User: The target is an FHA domain-containing protein from Planctomycetota.

Target sequence: MDVVLVMFKDSKRRDFPVKSKITTIGRRQDCDLRIPTHDVSRQHCRLDLGGEKPMVKDLGSSNGTYVNGQQVAEKVLNPGDVLTIGPVTFLVQVDGRPANISPEDLAPLDDTGLGIPGVAGGDDDEELDLDELEFDEDDLDIDISMLDEDDDTRKS

Starting binder sequence: NNEEEEEEEEKLEMKYLFDLIEDLENILEAIVNEEDEEEKEKLKFKFRINYPMGEVIFSEKARRIMRKRLRKKMKILIKKKKLKKKKKQ

A model of the two together, with the target as the first chain:
Amino acid sequence: MDVVLVMFKDSKRRDFPVKSKITTIGRRQDCDLRIPTHDVSRQHCRLDLGGEKPMVKDLGSSNGTYVNGQQVAEKVLNPGDVLTIGPVTFLVQVDGRPANISPEDLAPLDDTGLGIPGVAGGDDDEELDLDELEFDEDDLDIDISMLDEDDDTRKS
Amino acid sequence: NNEEEEEEEEKLEMKYLFDLIEDLENILEAIVNEEDEEEKEKLKFKFRINYPMGEVIFSEKARRIMRKRLRKKMKILIKKKKLKKKKKQ
């Protein structure tokens, strides 16, 4: 089972793959996915991939964990579900489904007061492309593969 | 009143920014010092997940600070690795 949490910032897609059977999400540094803001609890929720479908479980968060705009204690996640944690909204992709993801897909049906970026220009089937990831302000990406460039991979 | 509220928000953002920077810098250092390939890959994955979250959460000003600090740390670590290799030779 291949789970990806997909979000958009400034109309640009960012993927957060979930590799572990249990993935903790929260502000604390020992969480697997850190969301470093006051609006997210230190241990906010967790994802469990041990079943046939991913499941989210709230860990007693102050602001709650939301799926499709509704607060949940725990919920089985389907492909295309929208998971909201504090100021962050993810679309849940399971085994590559849904394949075509746009910022509009993160708008839940309920009005919970989510701050959705008001970028409405992506109704063409534009996929997020690595060539189009243009934080191309030349020196802005951090590439940790540079830590290995002097040493051949045979060192492993 | 708006200025006071913005100043408070910026202070809080800077607190979480530097907390994340410290964590990411420690992860970078751990990657360089880790000899076990499997543990090193776990550390790399942790960085690759949490660095982009900082890019999402923080203001443009805070993101520029984060990148500048991490680039500086990277340069230091690359230099230290080259010096270790030179002494080994």
């Amino acid at each position: 089972m291949d789970v990806v949490l997909v979000m958009f910032k400034d109309s640009k897609r960012r993927d957060f793959p979930v590799k572990s059977k249990i993935t903790t999400i929260g502000r604390r540094q020992d969480c697997d996915l850190r969301i470093p803001t006051h609006d997210v609890s230190r241990q906010h929720c967790r994802l469990d991939l041990g079943g046939e479908k991913p499941m989210v479980k709230d860990l007693g968060s102050s602001n709650g964990t939301y799926v499709n705009g509704q607060q949940v204690a725990e919920k089985v996640l389907n492909p295309g579900d929208v998971l909201t944690i504090g100021p962050v909204t993810f679309l849940v992709q399971v085994d590559g489904r849904p394949a075509n993801i746009s910022p509009e897909d993160l708008a839940p049906l309920d009005d919970t007061g989510l701050g959705i970026p008001g970028v409405a220009g992506g109704d063409d089937d534009e996929e997020l492309d690595l060539d189009e990831l243009e934080f191309d302000e030349d020196d802005l990406d951090i590439d940790i593969s540079m830590l290995d460039e002097d040493d051949d991979t045979r060192k492993s | 009143n708006n200025e006071e509220e913005e100043e408070e928000e910026e202070k809080l953002e800077m607190k979480y920014l530097f907390d994340l920077i410290e964590d990411l810098e420690n992860i970078l250092e751990a990657i360089v010092n880790e000899e076990d390939e499997e543990e090193k890959e776990k550390l790399k994955f942790k960085f690759r997940i949490n660095y982009p979250m900082g890019e999402v959460i923080f203001s443009e000003k805070a993101r520029r600070i984060m990148r500048k600090r991490l680039r500086k740390k990277m340069k230091i670590l690359i230099k230290k690795k080259k010096l270790k290799k030179k002494k080994k030779q």

All structures and binding effects here are inferred by computation, not observed in experiments.

Would the binder mutations K46Q/V56L be predicted to disrupt binding?

Advisor: Yes, binding is predicted to suffer badly. Position 46 has no steady contact either way. Leu56 keeps valine's contact with target Met7 and backbone hydrogen bond to Lys9, and adds packing on Lys9, Arg14 and Phe16. However, binder Asp19 and Asn50 lose their salt bridge and packing, respectively, with target Arg34. The larger leucine may shift the fit, though neither mutation is tested alone. The starting design remains the baseline.

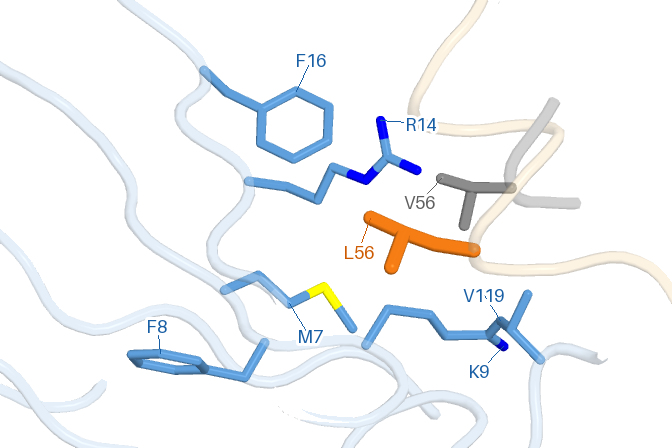
V56L near target Met7, Lys9, Arg14 and Phe16, with the old side chain gray, the new one orange and target residues blue. Only one of the repeated predictions is pictured each time, with dashes for its possible hydrogen bonds; the discussion ignores those that don't recur across predictions.

User: Would I49P/R67M be expected to bind less well than the baseline?

Advisor: Yes, much weaker binding is predicted, and no reliable pose emerges. Binder Ile49 packs against target Phe16, Pro17 and Leu33, whereas Arg67 only grazes target Leu140 and Ile142. Proline is the likelier culprit, since it removes a hydrophobic anchor and tends to break helices.

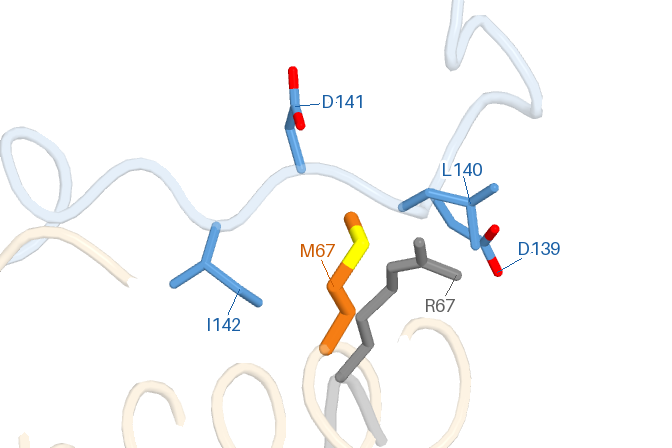
R67M laid onto the baseline pose, near target Leu140 and Ile142.

User: True or false: M74L/I78M would outperform the baseline.

Advisor: False, they are predicted to tie. In the binder's third helix, Leu74 keeps target Leu147 but loses Ile144, while Met78 keeps target Met146 and adds Leu147. Both positions stay hydrophobic, and the changes plausibly offset each other. The baseline stays.

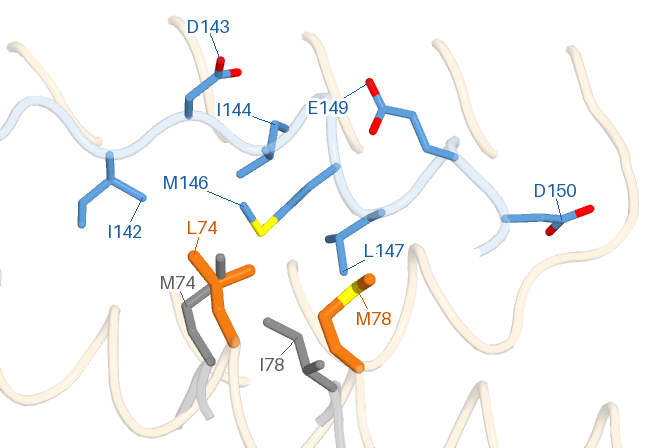
M74L/I78M beside target Ile144, Met146 and Leu147.

User: Is L12F/L28K a gain or a loss?

Advisor: A large predicted loss, leaving the binder's placement uncertain. In its first helix, Leu12 rests on target His38 and Leu28 on target Ile144. Lysine would put a charge against that nonpolar isoleucine, though the bulkier phenylalanine could also contribute.

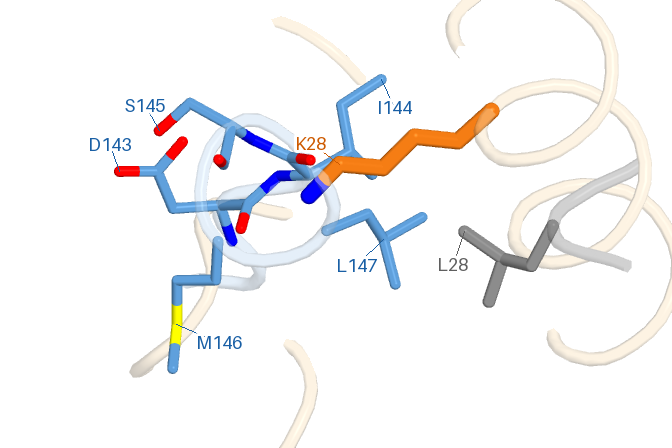
L28K laid onto the baseline pose, near target Ile144.

User: In short, what is the expected effect of F45L/F58V?

Advisor: It is expected to diminish binding sharply, with no dependable pose. Binder Phe45 lies against target Pro17 and Lys19, and loop residue Phe58 against target Pro36. Aromatic rings pack well on proline, so shrinking both may cost useful surface, but their roles cannot be separated.

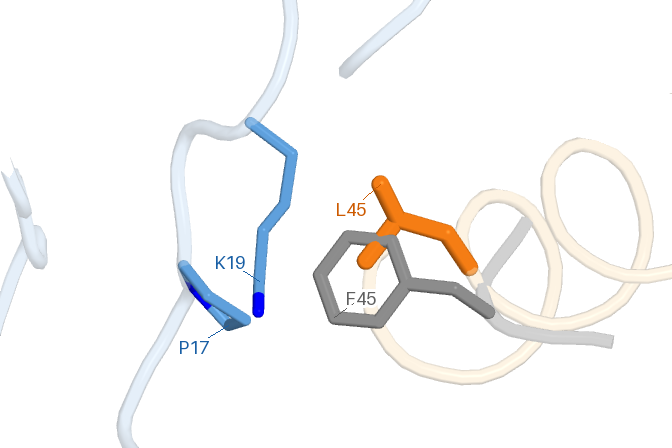
F45L with target Pro17 and Lys19.

User: Would K40E/R48Y disrupt the modelled binding?

Advisor: Yes, severely in the prediction, which finds no convincing pose. In the binder's second helix, Lys40 brushes target Asp148 and Arg48 packs on target Ile144. The pair removes two positive charges and adds a negative one near an acidic stretch of the target, so repulsion is plausible.

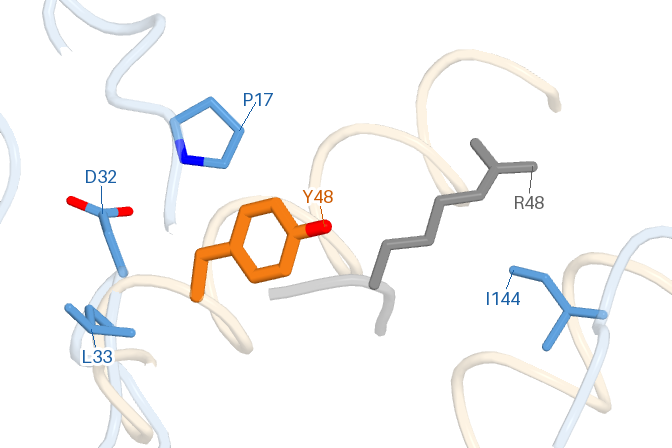
R48Y laid onto the baseline pose, near target Pro17 and Ile144.

User: Is weaker binding predicted for R48Y/P52Q?

Advisor: No, better binding is predicted. Binder Tyr48 trades arginine's contact with target Ile144 for a hydrogen bond to the target's Asp15 backbone. Gln52 keeps proline's packing on target Phe16, adds a hydrogen bond to Arg14 and may steady the binder's second helix. Since Tyr48 is accommodated here, suspicion for the previous loss shifts toward K40E. This candidate becomes the baseline.

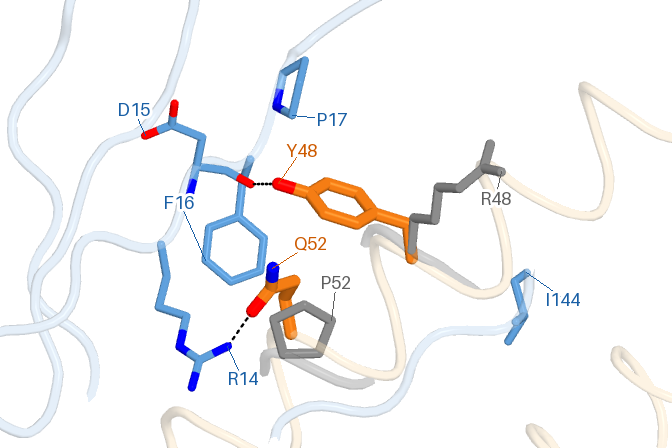
R48Y/P52Q with target Arg14, Asp15, Phe16 and Ile144.

User: True or false: L12K/K85L would beat this baseline.

Advisor: False, a tie is predicted. Binder position 12 loses its packing on target His38, and position 85 its salt bridge to target Asp150. Neither replacement finds a steady partner, which suggests both contacts are dispensable. The baseline is unchanged.

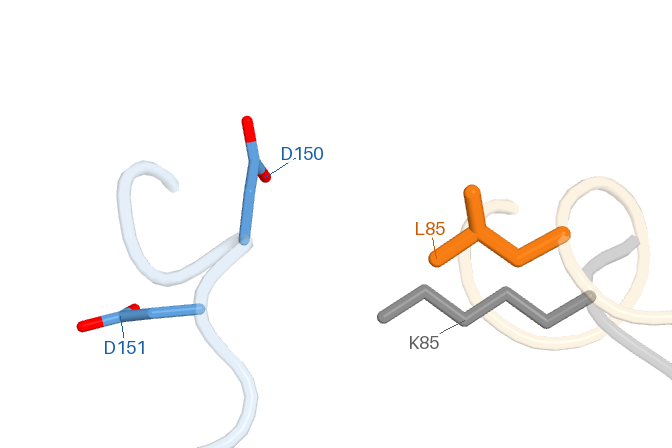
K85L near target Asp150 and Asp151.

User: Is F45S/F47P a gain or a loss?

Advisor: A heavy loss in the model, with no trustworthy pose. Serine removes the binder ring lying on target Pro17 and Lys19, and proline removes the one on target Ile142 and Ile144. Proline probably also distorts the second helix, so this says little about serine alone.

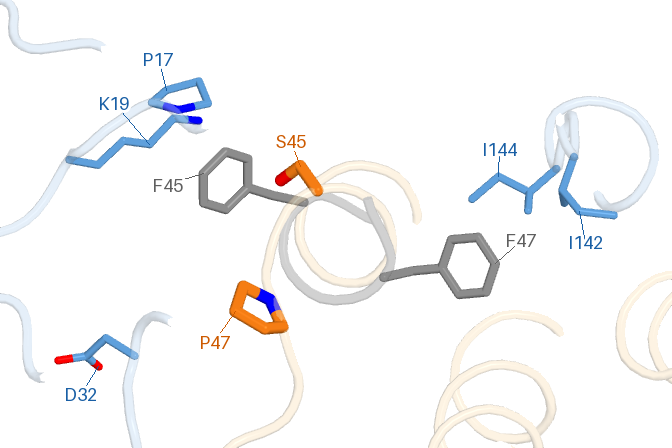
F45S/F47P laid onto the baseline pose, near target Pro17, Lys19, Ile142 and Ile144.

User: What effect is expected from K40R/R63N?

Advisor: Essentially none is expected. Binder Arg40 preserves the salt bridge that Lys40 makes with target Asp148 in this baseline, consistent with positive charge suiting that spot. Asn63 removes a like charge near target Lys9 but also gives up a salt bridge to target Asp10, perhaps an even trade. Neither mutation is kept.

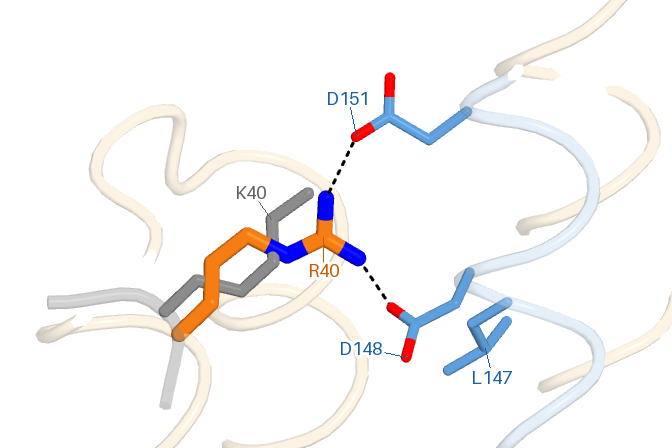
K40R beside target Asp148.

User: Would D19E/F45N be expected to disrupt binding?

Advisor: No, it is predicted to enhance binding. Binder Glu19 keeps the salt bridge to target Arg34 and adds a backbone hydrogen bond with it. Asn45 still packs on target Lys19 and hydrogen-bonds to the Pro17 backbone, while binder Tyr48 and Ile49 now pack on that proline. Position 45 therefore need not be aromatic, perhaps because asparagine offers a bond in exchange. The pair shares the credit and enters the baseline.

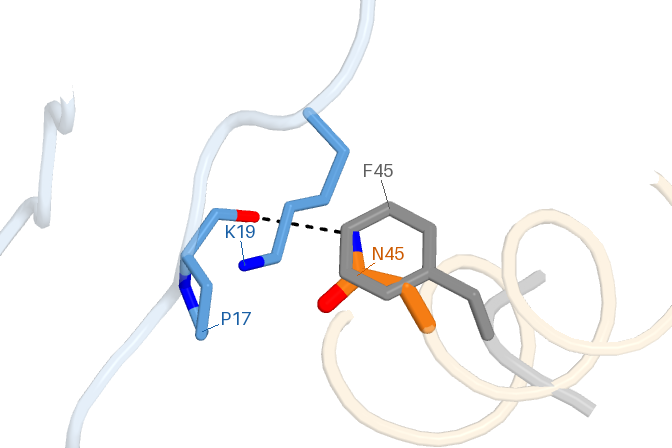
F45N beside target Pro17 and Lys19.

User: Is Q52E/K68R predicted to bind less well than the baseline?

Advisor: No, comparable binding is expected. Binder Glu52 turns the hydrogen bond with target Arg14 into a salt bridge and still touches Phe16. Arg68 replaces packing on target Asp138 with another salt bridge. Such pairs may gain little when they compete with water. The baseline holds.

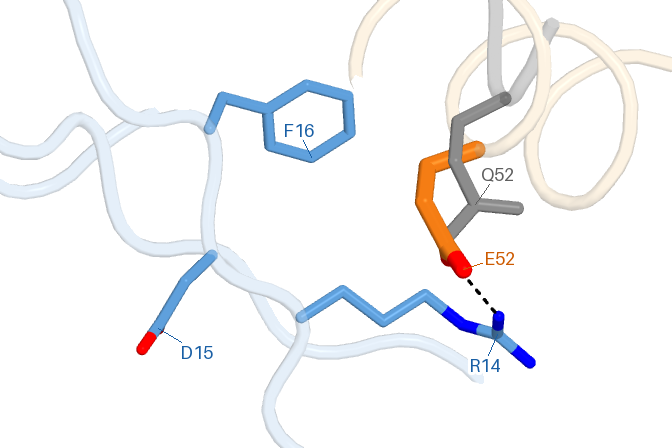
Q52E with target Arg14 and Phe16.

User: True or false: V32A/I49V would outperform the baseline.

Advisor: False, it is predicted to underperform. Binder Ala32 no longer reaches target Leu147, and Val49 keeps only target Leu33, losing Phe16 and Pro17. Binder Met74 also slips off target Leu147. Both smaller side chains probably leave hydrophobic surfaces poorly covered.

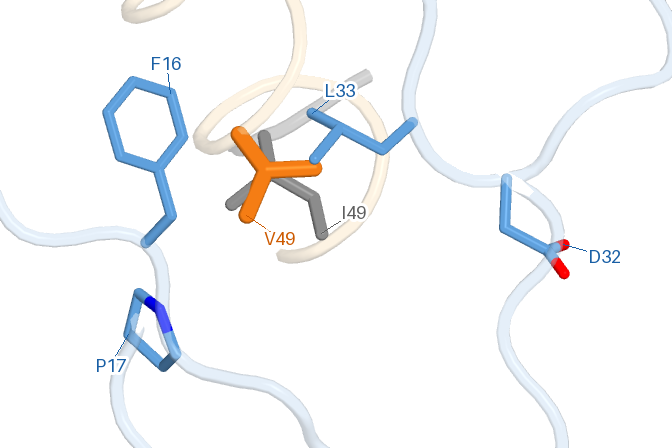
I49V near target Phe16, Pro17 and Leu33.

User: Is N50S/R63H a gain or a loss?

Advisor: A large loss, by prediction. Binder Asn50 hydrogen-bonds to the backbone of target Asp32 and Arg34 and packs on Leu33, whereas the shorter serine only skims Arg34. Binder Glu19 and Leu20 lose their hold on that arginine too. His63 has no steady contact, and since replacing binder Arg63 looked tolerable earlier, N50S is the likelier cause.

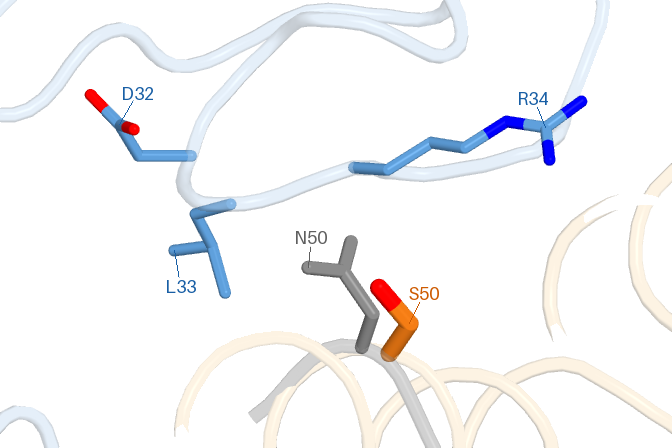
N50S near target Asp32, Leu33 and Arg34.

User: What is the expected effect of L20H/D23L?

Advisor: It is expected to enhance binding. Binder His20 retains packing on target Arg34, hydrogen-bonds to it and also reaches Pro36. Leu23 gives up aspartate's salt bridge to target Arg34 and its contact with Gln29, packing against the arginine instead. With binder Glu19 still supplying a negative charge, a mix of polar and nonpolar partners may suit this arginine better than a second acid. Both mutations are carried forward.

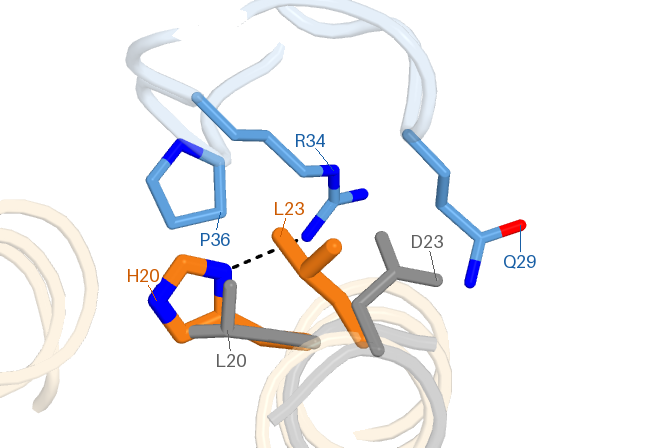
L20H/D23L with target Gln29, Arg34 and Pro36.

User: Which design is best overall?

Advisor: That last candidate, which carries D19E/L20H/D23L/F45N/R48Y/P52Q. It has a confidently modelled interface and is predicted to bind far better than the starting design.

Final sequence: NNEEEEEEEEKLEMKYLFEHIELLENILEAIVNEEDEEEKEKLKNKFYINYQMGEVIFSEKARRIMRKRLRKKMKILIKKKKLKKKKKQ

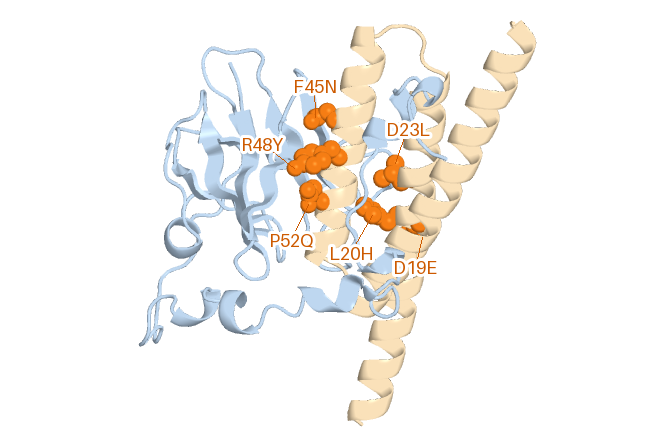
The final complex, with the target pale blue, the binder pale orange and side chains that differ from the start as orange spheres.

User: What does this target want from a binder?

Advisor: The predictions favor a hydrophobic center flanked by well-placed hydrogen bonds, although paired mutations make individual roles inferences. Binder Ile49 covers target Phe16 and Leu33, with the unvaried binder Met53 and Ile57 extending the patch over target Ile35. Binder Asn50 grips the target's backbone at Asp32 and Arg34. That arginine also favors an acid at binder position 19, histidine at 20 and a nonpolar side chain at 23.

Along the target's Arg14 to Lys19 segment, the favored binder residues are asparagine at 45, tyrosine at 48 and glutamine or glutamate at 52. The target's Ile142 to Leu147 stretch suits hydrophobic side chains at binder positions 28, 32, 47, 74 and 78, while its Asp148 suits lysine or arginine at 40.

The predictions argue against prolines at binder positions 47 and 49, smaller side chains at 32, 49, 50 and 58, lysine at 28 and glutamate at 40, and they give reason for caution about enlarging Val56. Extra contacts or salt bridges alone do not guarantee better predicted binding.